Designing a minibinder against translation initiation factor IF-3

Target, IF-3 from Borrelia duttonii: MINRNSGKDRDRSRSGDKELRINHRIKAREVRVIFNDGTQSVLPIEDAIKCARDVELDLVEISPNALPPVCKIIDYGKYKFHQEKRQKEQRKNQKIIKLKEVRMQPKIDTHDLDFKYKNILGFLKEGNKVKVTIRFRGRELAHTHLGYGILESILERVGDSNYVLESPAKMEGKTMFLIIAPKSRK

Starting binder, 68 residues: SNEEEIENIAILIEDLIEQLEETDDEEEAEYLFEIIIALLEYIFYLGGEEYYLRLFRQFVEVLKRRSQ

Predicted starting complex, target first:
């Protein structure tokens, strides 16, 4: 089995490696399919798989948590190739740039948020990448949409001129995070 | 190579955000929320980072207005 662990020591997300379910690995009976022309339909899983097969592509479950789950018909091999290329570029840079993590809870008040923001900005100015993490506990999991607002607020406060987004906001287990890097070429 | 798909997905996301802003049905709103998040992640990984940031901000603005 390849590698995954030794060659990716930086990769704590191996359980959240974002491998999407495709085709027969999708467990739902019905899925919402989003087509390239922007139209969408709710289809039985067998019909959705047939649609993808008829055009020699894959049915990919892009939102498993929706009801019904949301799928798109894409070339999954190309998607994985682009994703791996992006990860390889991140690893190439890892030898020089450290990743710092700033954690917070979804109920963070403005005073504590300001403190976290100043830490984030400081790490970026030192040349570090920053993983900004929100951890949800218990009943807080019913309100994950609040985390996106906190992450956007941090991006706004940091300012577009001070970062490059390395990872979009995403939910993984009980945490929501994004990754930002310093702007190169100051 | 992905630019046309990125533009089409961006248009779709904008339309879904508008639908989210207009709906009074909380079940529909929750469903739209999940679709928008999935498409935002998708457009980012296609290389549409500029579209992602703009649309993510629009999305959060609608979330804030709905929570009032």
């Amino acid at each position: 089995m390849i590698n995954r662990n030794s060659g990716k020591d930086r990769d704590r997300s191996r359980s959240g490696d974002k491998e999407l379910r495709i085709n027969h690995r999708i467990k739902a009976r019905e899925v919402r399919v989003i087509f390239n022309d922007g139209t969408q339909s709710v289809l039985p899983i067998e019909d959705a798989i047939k649609c993808a097969r008829d055009v020699e592509l894959d049915l990919v479950e892009i939102s498993p948590n929706a009801l019904p789950p949301v799928c798109k018909i894409i070339d999954y091999g190309k998607y994985k190739f682009h994703q791996e290329k992006r990860q390889k570029e991140q690893r190439k840079n890892q030898k020089i740039i450290k990743l710092k993590e700033v954690r917070m809870q979804p109920k963070i008040d403005t005073h504590d948020l300001d403190f976290k923001y100043k830490n984030i900005l400081g790490f970026l100015k030192e040349g570090n990448k920053v993983k900004v993490t929100i951890r949800f506990r218990g009943r807080e999991l019913a309100h994950t949409h609040l985390g996106y607002g906190i992450l956007e607020s941090i991006l706004e406060r940091v300012g577009d001129s001070n970062y490059v987004l390395e990872s979009p906001a995403k939910m993984e287990g009980k945490t929501m995070f994004l990754i930002i890097a310093p702007k190169s070429r100051k | 190579s992905n630019e046309e798909e990125i533009e089409n997905i961006a248009i779709l996301i904008e339309d879904l955000i508008e639908q989210l802003e207009e709906t009074d049905d909380e079940e529909e709103a929750e469903y739209l929320f999940e679709i928008i998040i999935a498409l935002l992640e998708y457009i980012f990984y296609l290389g549409g980072e500029e579209y992602y940031l703009r649309l993510f901000r629009q999305f959060v603005e609608v979330l804030k207005r709905r929570s009032q």

The site spans two regions of the target. One offers strand residues R32, I34, I62, V70 and K72, with Y79 on a helix. The other combines a helix bearing Y148, E152, E156 and D160 with the stretch from Y163 to K170. The binder's helix 1 meets the first region, helix 3 meets the second, and helix 2 reaches both. All structures and outcomes here are computed, and none has been checked by experiment.

Each trial changes the binder and is compared with the working design, the best one so far.

1. The changes are E to R at positions 18 and 27, in helices 1 and 2. Neither glutamate touches the target steadily. What is the net effect on binding? Result: A predicted net gain, and both changes are kept. Neither arginine finds a steady partner, so direct contacts do not explain it.

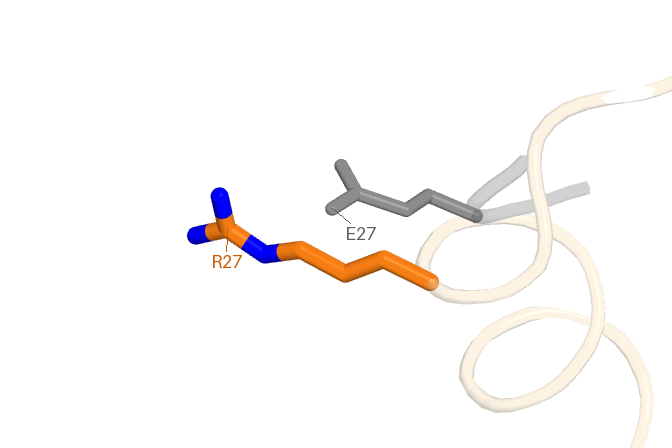
E to R at position 27, with the old side chain gray and the new one orange; target residues, otherwise blue, are too distant to appear. Here and below, any dashes link polar atoms that lie close in one sampled model; the text counts only contacts that most of the models share.

2. The change is E to Q at position 34, in helix 2, where the glutamate forms a salt bridge with target R4. What is this likely to do to binding? Result: It is predicted to enhance it slightly, and is kept. The glutamine only grazes target S63, N65 and A66. A neutral amide may suit this uncharged patch better than a carboxylate.

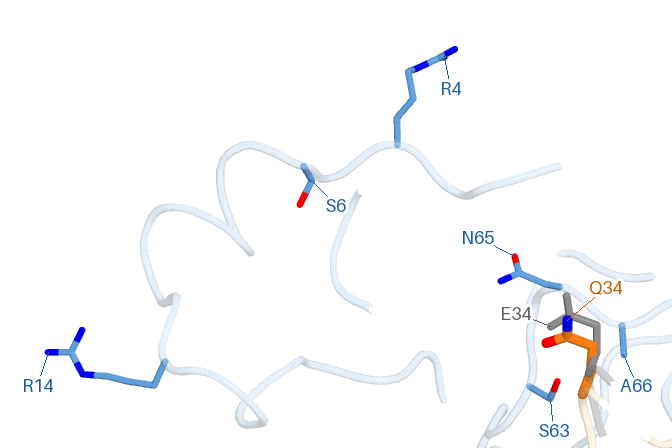
E to Q at position 34, with target R4, S63, N65 and A66.

3. The change is L to G at position 63, in helix 3, where the leucine rests against target H145. Does it improve or worsen binding? Result: Neither; the prediction is about neutral, and the leucine stays. Glycine has no lasting contact, which suggests that the H145 contact matters little or is offset by shifts elsewhere.

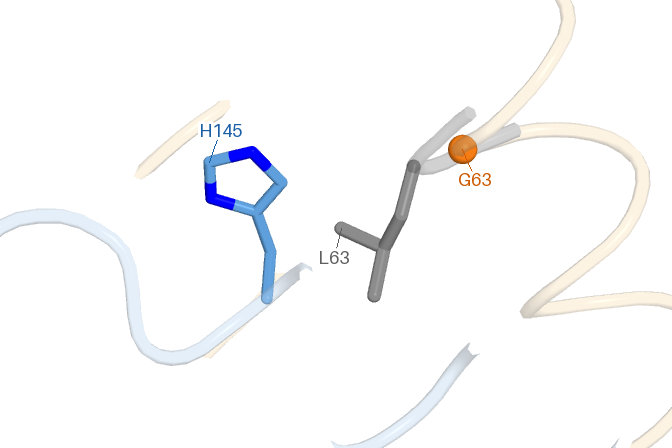
L to G at position 63, with target H145.

4. The change is R to N at position 57, in helix 3. The arginine lies against target E152, forms a salt bridge with D160 and hydrogen-bonds to Y163. In which direction does this push binding? Result: Downward, by prediction, so the arginine stays. Asparagine hydrogen-bonds to target E152 and E156 but reaches neither D160 nor Y163. This acidic patch probably prefers a long, positive side chain.

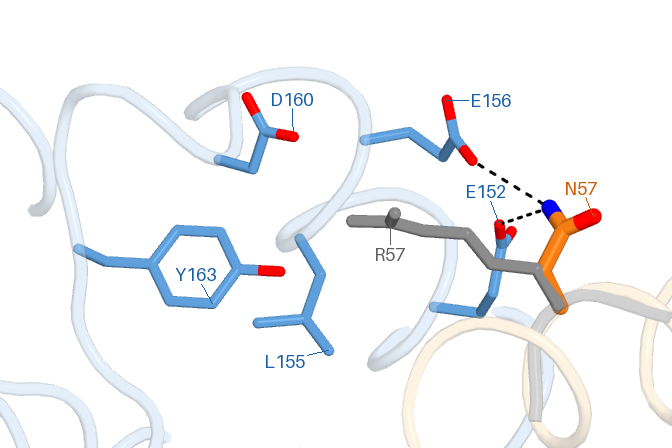
R to N at position 57, with target E152, E156, D160 and Y163.

5. The changes are F to Q at position 33, Y to A at position 45 and K to R at position 64. In helix 2, F33 touches target H145 and Y148, and Y45 touches target Y79 and Q83. In helix 3, K64 pairs with target E152. Would these make the binder better? Result: Slightly, the prediction says, and all three are kept. Q33 merely brushes target H145, while A45 still meets target Y79. R64 retains the salt bridge and adds a hydrogen bond to the target's G149 backbone. Both aromatic rings seem dispensable, though no single change can be credited.

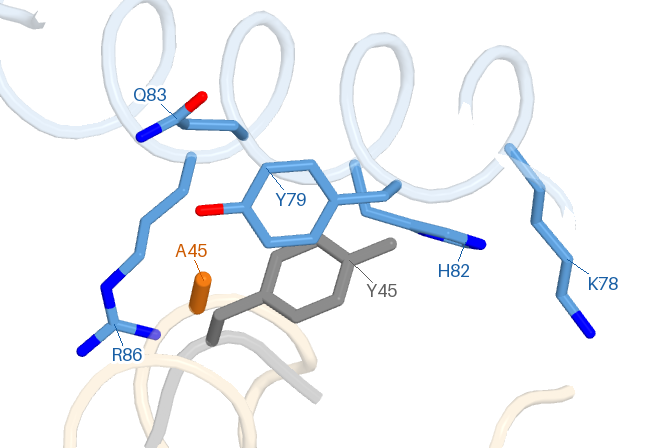
Y to A at position 45, with target Y79, H82, Q83 and R86.

6. The changes are Y to E at position 31, I to A at position 37, F to H at position 44 and E to K at position 49. On the target, the tyrosine touches R32, V70 and the A66 to P68 loop, and the isoleucine touches Y148. The phenylalanine covers R86 and L165 to P168, and the glutamate bonds to the L165 backbone. What is the net effect on binding? Result: Probably a net loss in predicted binding, and none is kept. E31 forms a salt bridge with target R32, H44 retains target L165 and P168, and A37 and K49 make only faint contact. Reduced hydrophobic packing is a plausible cause.

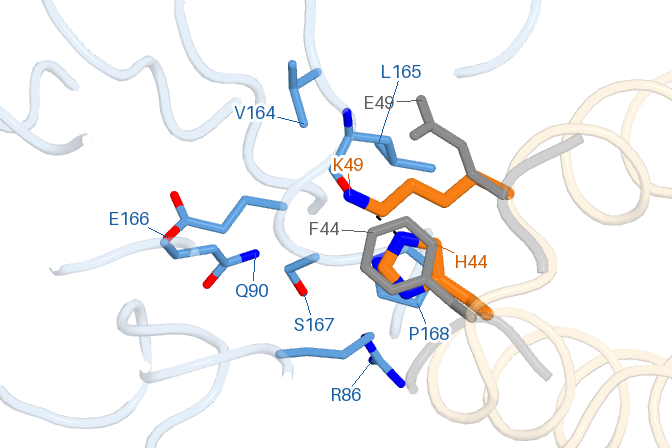
F to H at position 44 and E to K at position 49, with target R86, Q90 and V164 to P168.

7. The changes are L to Q at position 12 and Y to E at position 31. The leucine, in helix 1, touches target I34 and G38; the tyrosine's contacts include hydrogen bonds to target R32 and the P68 backbone. What are these likely to do to binding? Result: Likely nothing, as modelled, and the working design stands. Q12 bonds to the target's N36 backbone, while E31 pairs with target R32 but gives up the loop. New polar contacts may balance the lost packing.

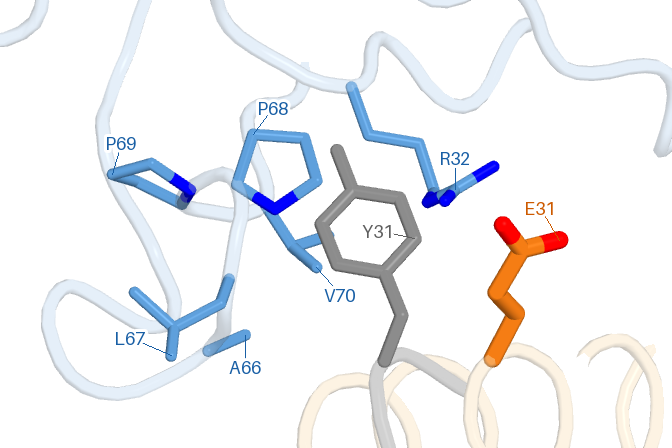
Y to E at position 31, with target R32 and A66 to V70.

8. The changes are N to I at position 2, L to Q at position 12, L to F at position 16 and E to R at position 28. N2 hydrogen-bonds to target K78 and H82, L12 touches target I34 and G38, L16 grazes target Q40, and E28 has no steady partner. Do they improve or worsen binding? Result: They slightly improve predicted binding, and all four are kept. I2 rests on target H82, Q12 bonds to the target backbone at F35 and N36, and F16 covers target I34 and Q40. R28 remains unpartnered, and binder Y31 loses its hydrogen bonds. The larger ring may take over the packing that L12 supplied, though its effect is not isolated.

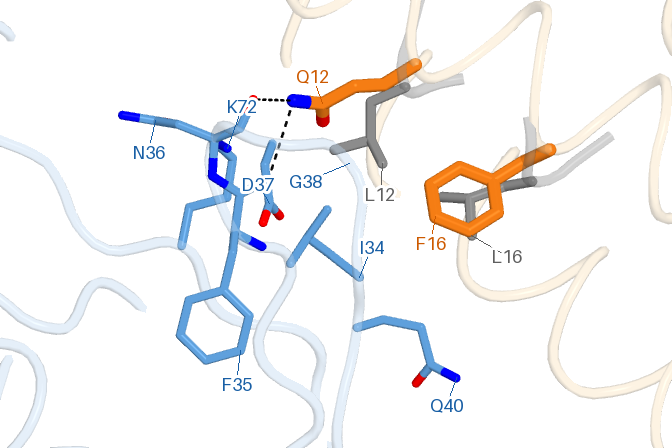
L to Q at position 12 and L to F at position 16, with target I34, F35, N36, G38 and Q40.

9. The changes are N to Q at position 8, Y to E at position 31 and R to E at position 64. N8 bonds to the target's N36 backbone, Y31 leans on target R32, and R64 holds target G149 and E152. In which direction do they push binding? Result: Downward in the prediction, so none is kept. Q8 loses contact, E31 pairs with target R32, and E64 forfeits both bonds. Binder R57 also loses its bridge to target D160. Since E31 appears in a neutral trial, suspicion falls on the other changes, especially an acid placed near target E152.

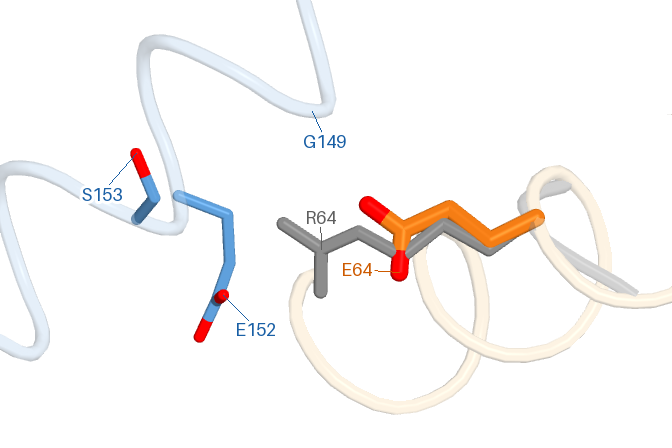
R to E at position 64, with target G149, E152 and S153.

10. The changes, both in helix 3, are Y to V at position 52 and R to H at position 57. The tyrosine touches target L165 and P168 and bonds to the A169 backbone; the arginine engages target E152, E156, D160 and Y163. Would these make the binder better? Result: Probably not; it is predicted to be slightly worse, and neither is kept. Valine scarcely reaches the target. Histidine hydrogen-bonds to target E152 and E156 but makes no salt bridge. Shorter reach and lost charge may both contribute.

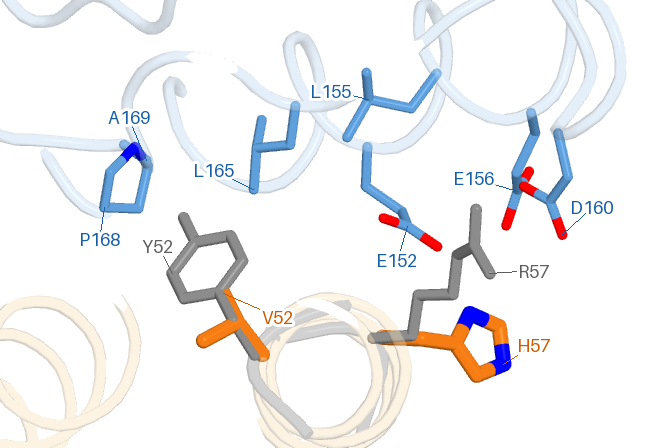
Y to V at position 52 and R to H at position 57, with target E152, E156, D160, L165 and P168.

11. The changes are E to K at position 41 and R to S at position 64. The glutamate, in helix 2, skims target A169 and K170, while the arginine bonds to target G149 and E152. What is the net effect on binding? Result: A computed net loss, and neither is kept. K41 makes only glancing contacts, S64 has no steady ones, and binder R57 again loses target D160. The missing salt bridges are a likely cause, and lysine near target K170 may add repulsion.

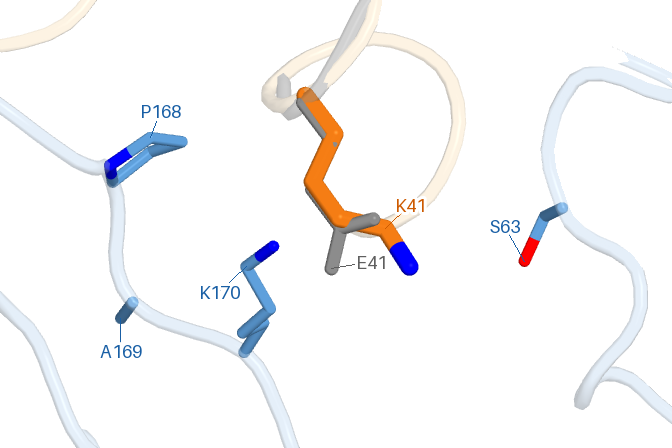
E to K at position 41, with target S63, P168, A169 and K170.

12. The change is I to L at position 17, a helix 1 residue without steady target contact. What is this likely to do to binding? Result: Essentially no effect is predicted, and the isoleucine stays. Leucine also stays clear of the target, so this similar side chain probably leaves the interface undisturbed.

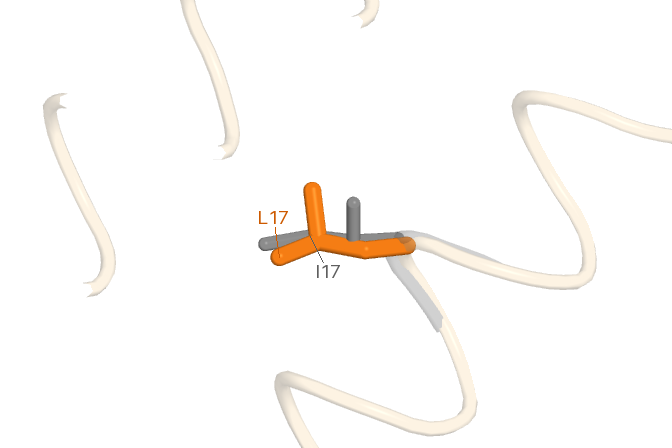
I to L at position 17, with no target residue near enough to draw.

13. The change is F to Y at position 16, where the ring lies against target I34 and Q40. Does it improve or worsen binding? Result: Neither; it looks neutral in the prediction, and the phenylalanine stays. Tyrosine trades that packing for a hydrogen bond to the target's G38 backbone, apparently an even exchange.

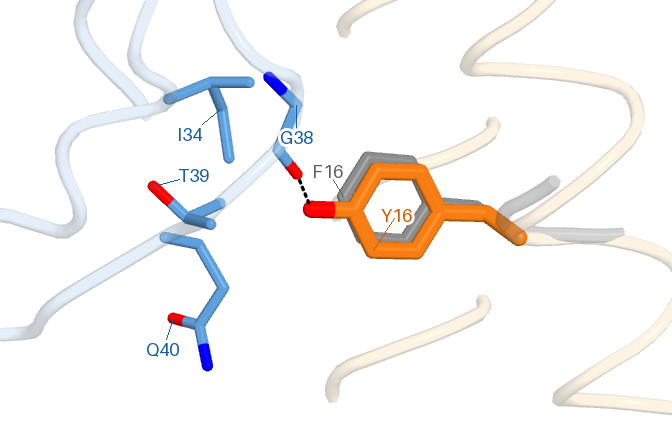
F to Y at position 16, with target I34, G38 and Q40.

14. The changes are L to Y at position 39, E to M at position 41, R to Y at position 57 and L to H at position 63. L39 touches target I34, and R57 forms salt bridges with target E156 and D160. E41 brushes target A169 and K170, and L63 brushes target H145 and Y148. In which direction do they push binding? Result: Sharply downward, as computed, and none is kept. Y39 adds target I62 and K72, M41 meets target P168 and K170, and H63 meets target H145. Y57 keeps the bond to target Y163 but loses the salt bridges, and helix 1 loses contacts at positions 8, 9 and 12. Lost charge pairing and crowding by Y39 may outweigh the added packing, but the changes cannot be separated.

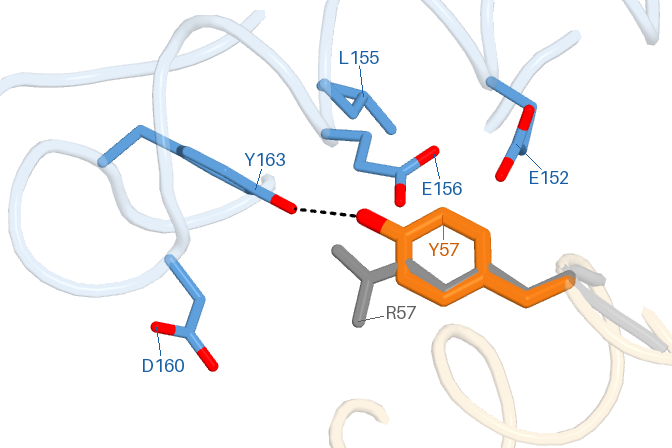
R to Y at position 57, with target E152, L155, E156, D160 and Y163.

The best design carries the changes from trials 1, 2, 5 and 8. It is predicted to be far better than the start, with a confidently modelled interface.

Final binder: SIEEEIENIAIQIEDFIRQLEETDDERRAEYLQQIIIALLEYIFALGGEEYYLRLFRQFVEVLRRRSQ

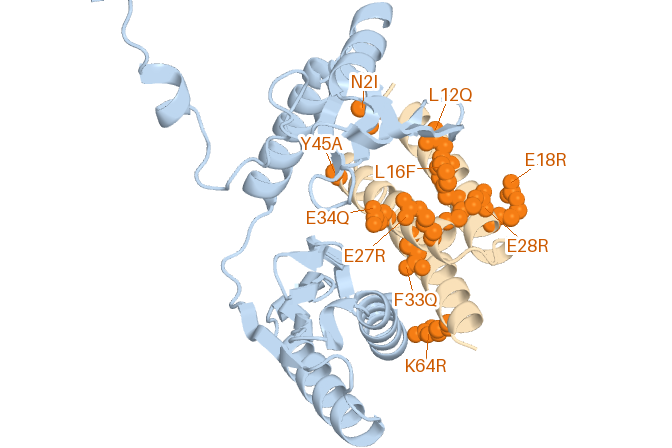
The final complex, with the target pale blue, the binder pale orange and side chains that differ from the start as orange spheres.

What does this target want from a binder? The predictions most consistently favor long, positive side chains at binder positions 57 and 64, facing target E152, E156 and D160. Every trial that removes either charge fares worse, although only position 57 is tested alone.

They also appear to favor aromatic residues at binder positions 44 and 52, against target L165 and P168, and a hydrophobic residue at 37, against target Y148, though this evidence comes from combined changes. Binder A38, Y42, F56 and V60 supply further packing but are untested. In helix 1, the favored design uses amides at 8 and 12 to bond to the target backbone, and accepts F or Y at 16. Glutamine is slightly preferred to glutamate at 34, and arginines at 18 and 27 help as a pair without steady contact. Positions 33, 45 and 63 seem not to need large hydrophobic side chains.

The predictions argue against neutral or acidic replacements for the arginines facing the acidic helix, against shrinking the rings beside target L165 and P168, and against adding bulk at the expense of salt bridges.